Mutations in a minibinder against a UPF0102 protein

The target was UPF0102 protein UV38_C0001G0144 from unclassified Candidatus Dependentiae, possibly a single domain of it.

Target sequence: MNQNAFIGHSGEIEVARYLQKQGYAVKAINHRCRGGEIDVIVENESVRAFVEVKTRSQLYFDITEVVTPAKQRKIIVASYHYNAHAGWPEDKSIRFDVAIVHSGPLGMEVSYYPHAFTPNAEWFS

Starting binder sequence: MTMKEMFEQLTPEEQEEARKAYGPFLDEVIANDGDLELIDIFIENLEEINPEAAKKLRKLFDKRKQ

A model of the two together, with the target as the first chain:
């Protein structure tokens, strides 16, 4: 791939490219359903990951401040919808990740946080 | 009437089809029965799979909310 080519400004595209370099296959971008949405869905041989993408200005230290409980719910619902239509994976674990796209000294950079959150039976609290 | 009880009003065939498509989602909704919005979302998504089952659940859910 020629890295001198123009790179689009969409954070989702940058994250998808980043994850492809890490060995993931990109399954969907901007998957939406009633009550749910998720920015990027990827797989490798052991994991199906549902990735929320943030174009950031500042992150401090608590990834849960990046993805609110309300946003987590939309992501989880979208994962159920995707899995129902694409098939629930029998041989892979399901993971919910966050990717932060930001400007750094070398241009657009991705900070990747696997296992950023999990479904929680205490959604009411 | 709980979500579990409402789901049990469906026929065995309807229950089986819903579990094949949305089993883990259903488990989560049942575990979080007080979350009325989650029940509503489940029914809306089930409609894409089995409209008749979703219609039955919607009727029961509407009565529960009264």
């Amino acid at each position: 791939m020629n890295q001198n080519a123009f790179i689009g400004h969409s954070g989702e595209i940058e994250v998808a490219r980043y994850l492809q370099k890490q060995g993931y296959a990109v399954k969907a971008i901007n998957h939406r359903c009633r009550g749910g949405e998720i920015d990027v869905i990827v797989e490798n041989e052991s994991v199906r990951a549902f990735v929320e993408v943030k174009t950031r200005s500042q992150l401090y230290f608590d990834i849960t401040e990046v993805v609110t409980p309300a946003k987590q719910r939309k992501i989880i619902v979208a994962s159920y919808h995707y899995n129902a239509h694409a098939g629930w994976p029998e041989d892979k674990s399901i993971r919910f990740d966050v990717a932060i796209v930001h400007s750094g000294p070398l241009g657009m950079e991705v900070s990747y946080y696997p296992h950023a959150f999990t479904p929680n039976a205490e959604w009411f609290s | 009437m709980t979500m579990k009880e409402m789901f049990e009003q469906l026929t065995p065939e309807e229950q089986e089809e819903a579990r094949k498509a949305y089993g883990p989602f259903l488990d989560e909704v049942i575990a979080n029965d007080g979350d009325l919005e989650l029940i509503d979302i489940f029914i809306e998504n089930l409609e894409e799979i089995n409209p008749e089952a979703a219609k039955k659940l919607r009727k029961l859910f509407d009565k529960r909310k009264q």

All structures and binding outcomes reported here were computational predictions, and none came from an assay.

For the first mutant, A21L+E28S+E48D, the model indicated impaired binding. In the starting binder, the A21 backbone hydrogen-bonded to target W88, E28 lay against target W123, and E48 hydrogen-bonded to target H81 and H85. The mutant could not be placed reliably. The shorter aspartate may have fallen short of the histidines, but the three mutations were not separated.

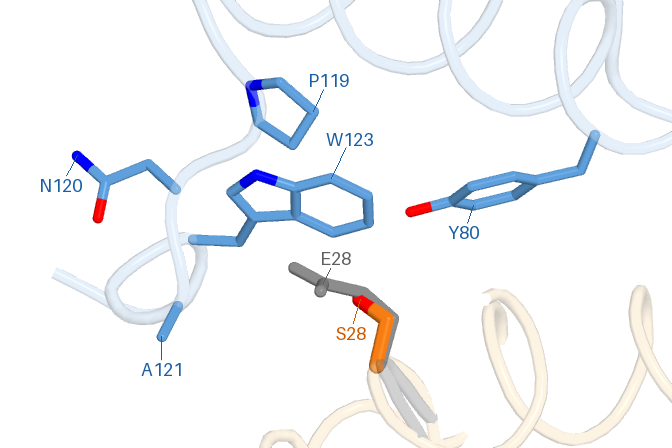
E28S overlaid on the parent pose near target Y80 and W123, with the old side chain gray, the new one orange and target residues blue. Here and below, any dashes link polar atoms that lie close in one sampled model; some don't hold up in repeat predictions, and the text doesn't count them.

D33V was predicted to underperform the parent sequence, which was still the starting binder. Binder D33 sat in a loop and had no persistent contact with the target, so no lost interaction explained why the mutant lacked a dependable pose. Valine may have suited the loop's shape less well than aspartate.

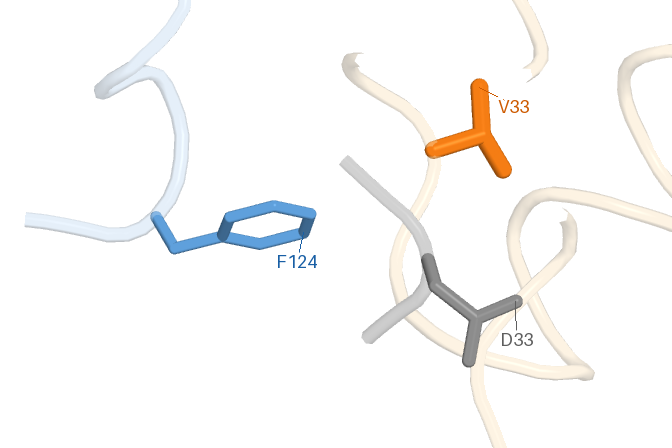
D33V overlaid on the parent pose beside target F124.

In short, the forecast for D35S+I41E was much worse. Binder D35 had formed a salt bridge with target R73, while I41, in the third helix, had rested on target G35. No credible complex emerged. Serine removed a charge pair, and glutamate put a charge where a nonpolar side chain had fitted closely; either could have contributed.

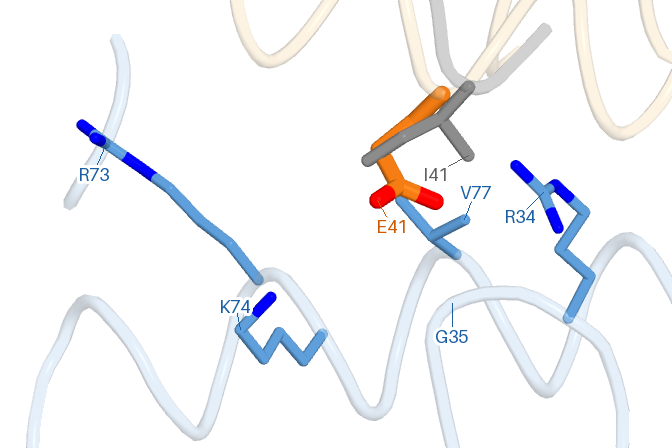
I41E with target R34, G35, R73 and V77.

The E37Y form of the binder was expected to grip the target far less tightly. Binder E37 had also been paired with target R73, and the mutant's placement was uncertain. A bulky, neutral ring could not reproduce that salt bridge, which suggested that an acid was useful here.

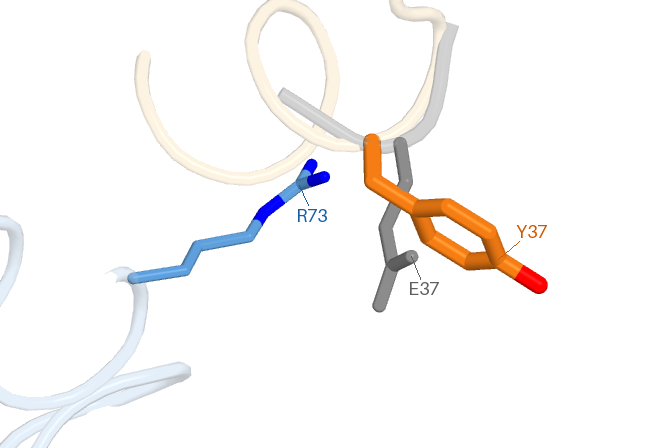
E37Y overlaid on the parent pose beside target R73.

According to the prediction, F25I bound much worse than the parent sequence. Binder F25, in the second helix, had packed against target Y80, and the mutant settled into no trustworthy pose. Isoleucine is similarly hydrophobic but shorter and branched near the backbone, so reach and shape probably mattered.

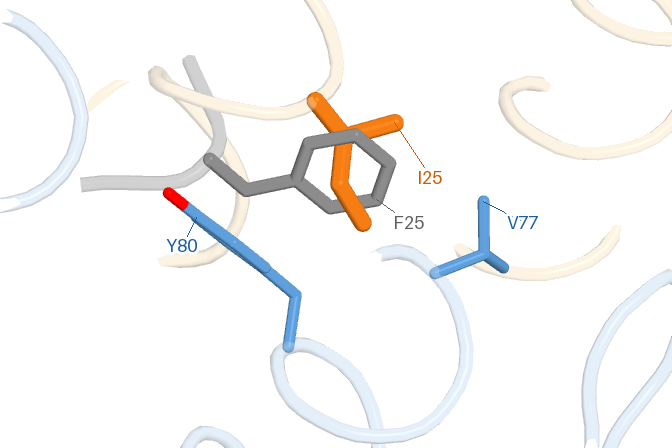
F25I with target V77 and Y80.

Modelling of D35V+E44W+N45Y showed essentially unaltered binding, and the parent sequence was retained. Binder V35 gave up the salt bridge and only grazed target R73, while W44 lay against target R34 as E44 had. Binder Y45 kept the hydrogen bond from N45 to the target R34 backbone and added packing against target C33, R34, V77 and H81. The ring's wider contact may have offset the lost charge pair.

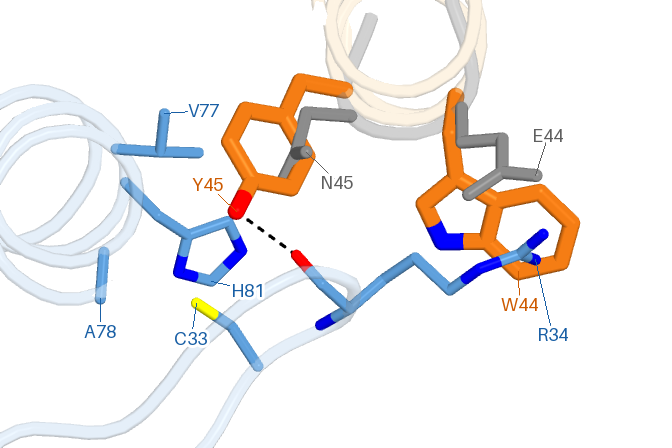
N45Y and E44W with target C33, R34, V77 and H81.

N50S outperformed the parent sequence by a wide predicted margin and replaced it. Neither asparagine nor serine at this binder loop position made lasting contact with the target. Elsewhere, binder E28 gained a hydrogen bond to target Y80. The contacts did not account for so large a gain, although a subtle change in the loop might have repositioned the helices.

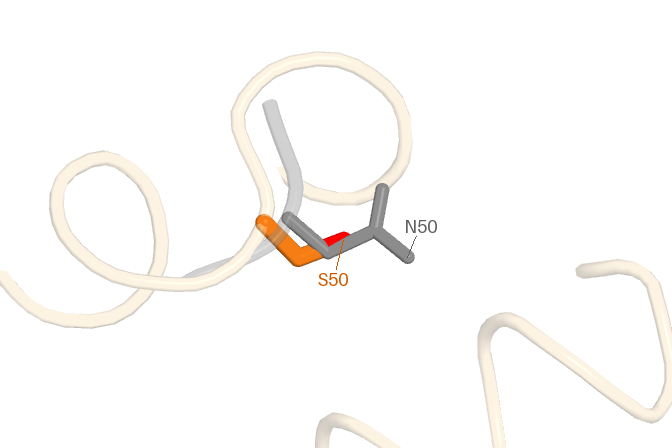
N50S, with no target residue close enough to be drawn.

The computed verdict on F25L+E44R, set against the new parent sequence, was much worse. Binder F25 had contacted target V77 and Y80, and E44 had lain against target R34. The mutant adopted a different pose: L25 met target V26 and I29 and formed a backbone hydrogen bond with target K27, while R44 touched target Q20 and sat near the like charge of target R17. Repulsion between binder R44 and target R34, or a poorer fit of leucine, could have disfavored the original site.

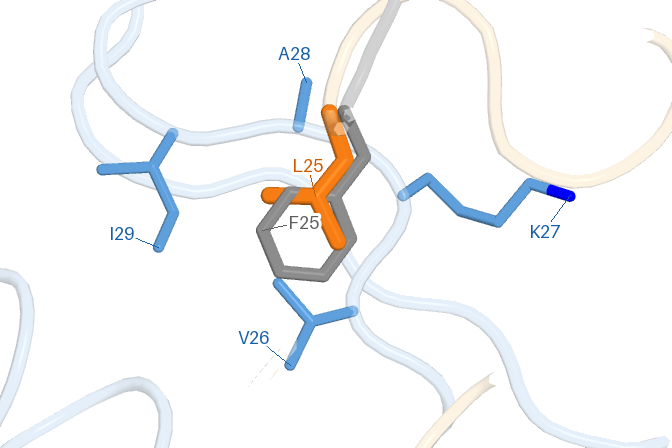
F25L with target V26, K27, A28 and I29, the parent binder being overlaid on the mutant's pose.

The E16A+L36E+N45H form was predicted to hold the target more tightly and became the parent sequence. Binder positions 16 and 36 had no sustained target contact before or after. Binder H45 preserved the hydrogen bond to the target R34 backbone and added packing against target C33 and H81.

Contacts also shifted elsewhere. Binder E28 now packed against target Y80, and binder N32 touched target F124 and hydrogen-bonded to the target S125 backbone. Binder F25, L38 and I41 lost contact with target V77, R73 and G35, respectively. A ring able to hydrogen-bond was a plausible source of the gain, but N45H was not tested alone.

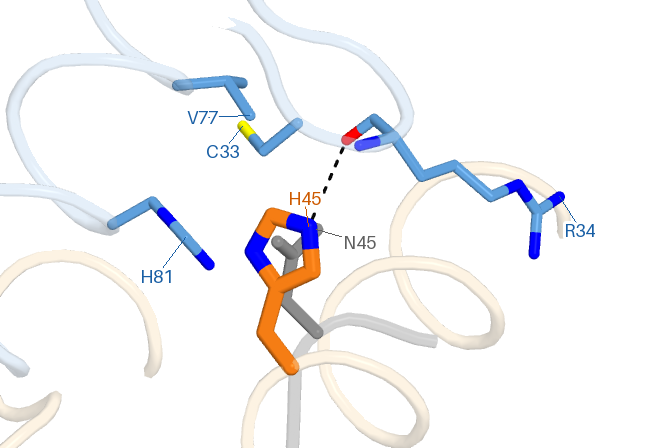
N45H with target C33, R34, V77 and H81.

The prediction had I41P+E48H binding far worse than this parent sequence. Binder I41 had leaned on target R34, and E48 had hydrogen-bonded to target H81 and H85 while also packing against the latter. The mutant's position could not be established. Proline likely distorted the third helix, and histidine removed a carboxylate well suited to accepting hydrogen bonds.

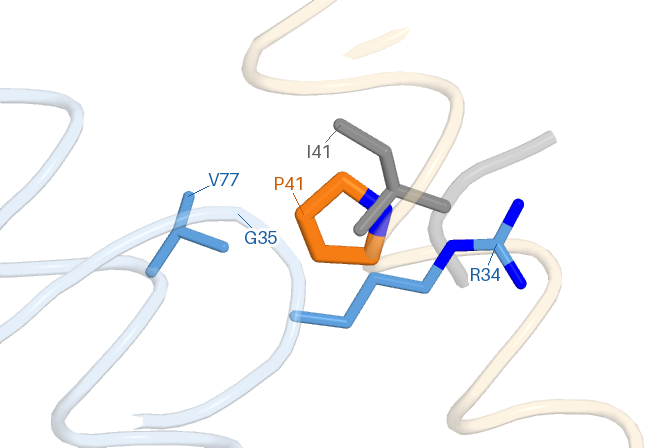
I41P with target R34, G35 and V77.

For N32E, the model returned about the same binding, and the mutation was not kept. Binder N32 had contacted target F124 and the S125 backbone, whereas E32 engaged nothing consistently. Binder L38 lost a contact with target F124, and binder F25 regained target V77. The contacts with the target's C-terminal end therefore appeared dispensable.

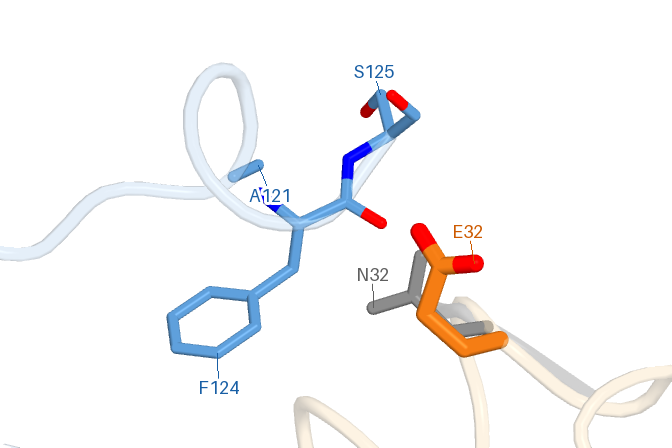
N32E with target A121, F124 and S125.

A21V+N32M fell far below the parent sequence in predicted binding. Binder V21 kept the backbone hydrogen bond to target W88 and added contact with target A84. Binder M32 still touched target F124 but no longer bonded to target S125. Meanwhile, binder Y22 lost its packing against target Y80 and H81. Since N32E had shed the S125 bond harmlessly, crowding of Y22 by the larger valine was a possible, though unisolated, cause.

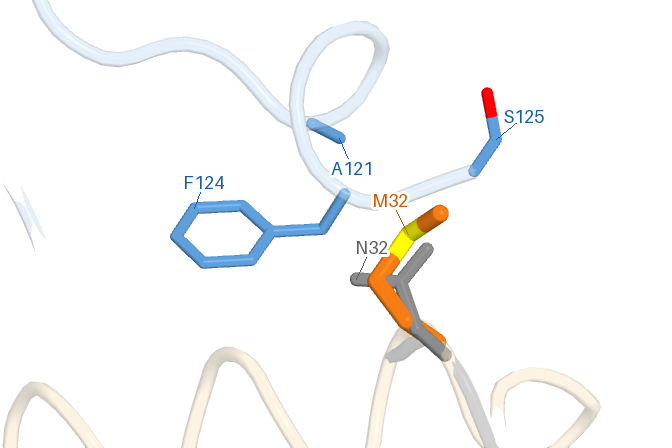
N32M with target A121, F124 and S125.

The outlook for P24M+L38I+E48S was, simply put, much worse. Binder M24 covered target Y80 and W88 as proline had, and position 38 traded target F124 for R73. Binder S48 kept a hydrogen bond to target H85 but lost both the packing against it and the bond to target H81. Binder F25 gained target V77, binder E28 gained target W123, and binder N32 lost its bond to target S125. Serine seemed too short to span the histidines, although the loss of proline's rigidity may also have counted.

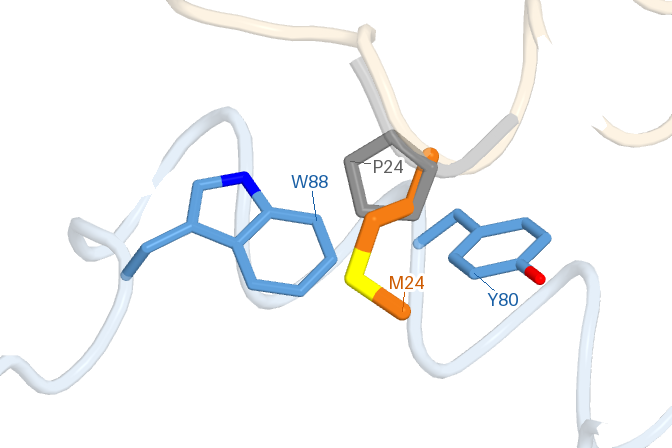
P24M with target Y80 and W88.

The Y22S+I49N form was modelled as gripping the target far more weakly. Binder Y22 had lain across target Y80, H81 and A84, and I49 had only brushed target A84 and H85. No convincing pose was found. Small polar side chains probably left this face of the target helix uncovered and may have loosened the binder's own core.

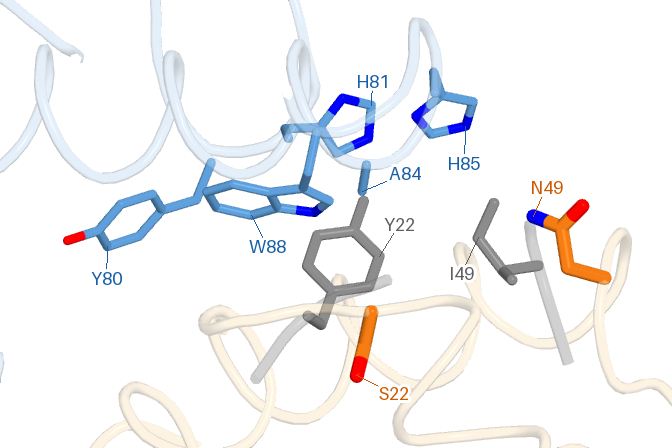
Y22S and I49N with target Y80, H81, A84, H85 and W88.

According to the model, F25M+E28A bound better than the parent sequence, and both mutations were carried forward. Binder M25 maintained the packing that F25 had made against target Y80. Binder position 28 moved from target Y80 and F124 to W123. Binder L38 regained target R73, while Y22 lost target Y80. Unbranched, flexible methionine may have reached the ring in a way that isoleucine and leucine could not, and helix-favoring alanine may have fitted neatly against the tryptophan. Their separate contributions remained unknown.

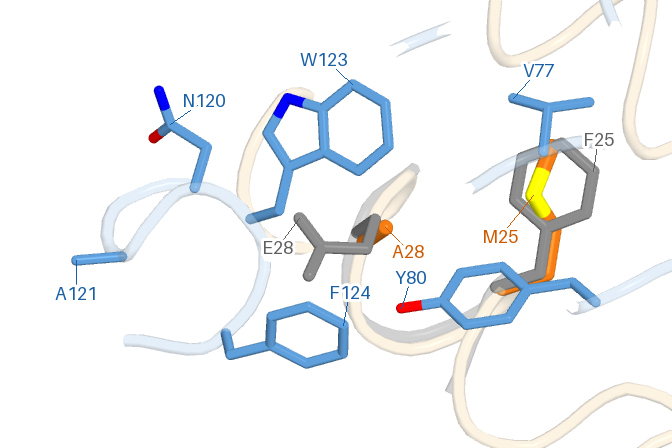
E28A and F25M with target V77, Y80, W123 and F124.

Model output for H45A pointed to severely impaired binding relative to the updated parent sequence. Binder H45 had packed against target C33 and H81 and hydrogen-bonded to the target R34 backbone. A methyl side chain could supply neither that reach nor that bond, and the mutant had no reliable pose. Asparagine, tyrosine and histidine had all made the bond, suggesting that it was an anchor.

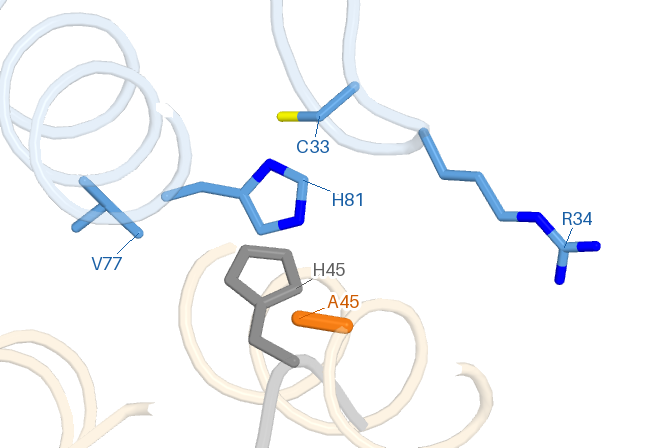
H45A with target C33, R34, V77 and H81.

Y22I+D35Q+H45W stood far behind the parent sequence in the calculations. Binder Y22 had contacted target H81 and A84, D35 had paired with target R73, and H45 had bonded to the target R34 backbone. The mutant could not be positioned with any certainty. Tryptophan can donate a hydrogen bond but may have been too bulky, and the simultaneous loss of a ring and a charge prevented a firm attribution.

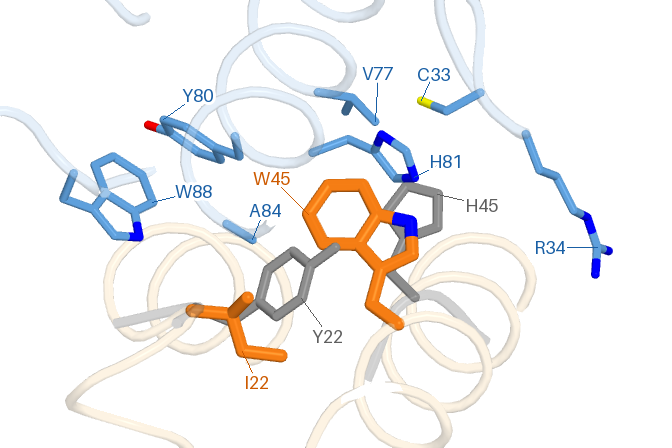
H45W and Y22I with target C33, R34, Y80, H81 and A84.

For D27K+A31L+L38V, the predicted result came down to much worse binding. Binder D27 had only skimmed target W123, A31 had lightly touched target E122 and S125, and L38 had packed against target R73. No well-defined complex was obtained. The shorter valine may have lost the arginine contact, while the charge reversal and added bulk could have disturbed the rim of the interface.

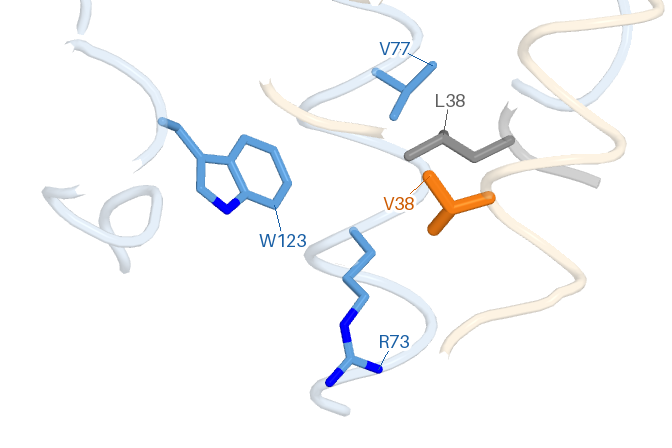
L38V with target R73, V77 and W123.

The best design overall carried E16A+F25M+E28A+L36E+N45H+N50S. It was predicted to bind far better than the starting binder, with a confidently modelled interface.

Final binder sequence: MTMKEMFEQLTPEEQAEARKAYGPMLDAVIANDGDEELIDIFIEHLEEISPEAAKKLRKLFDKRKQ

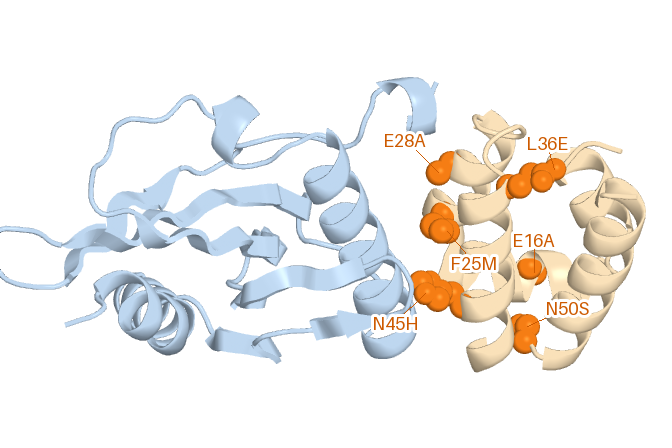
The final complex, with the target pale blue, the binder pale orange and side chains that differ from the start shown as orange spheres.

Taken together, the predictions favored a binder whose second helix covered target Y80, H81, A84, W88 and W123 with compact, largely nonpolar surface. That meant a small alanine at binder position 21, whose backbone bonded to target W88, an aromatic ring at 22, proline at 24, methionine or phenylalanine at 25, and alanine at 28 alongside the methionine. On the third helix, they favored a hydrogen-bonding side chain at 45, best of all histidine among the combinations tried, and a glutamate at 48 long enough to reach target H81 and H85.

Target R34 and R73 called for acids backed by nonpolar packing. In the final design, binder D40 and E44 formed salt bridges with the former and I41 lay against it, while binder D35 and L38 engaged the latter. D35 was replaceable in one combination, whereas binder E37 did not tolerate tyrosine, although its salt bridge was not evident in the final model. Away from the interface, serine at binder position 50 and aspartate at 33 were preferred for reasons the contacts did not reveal.

The clearest mutations to avoid, each tested alone, were F25I, E37Y, H45A and, to a lesser degree, D33V. With the caveat that they appeared only in combinations, the predictions also disfavored larger residues at binder position 21, loss of the ring at 22, proline or glutamate at 41, a positive charge at 44 facing target R34, and replacement of the glutamate at 48.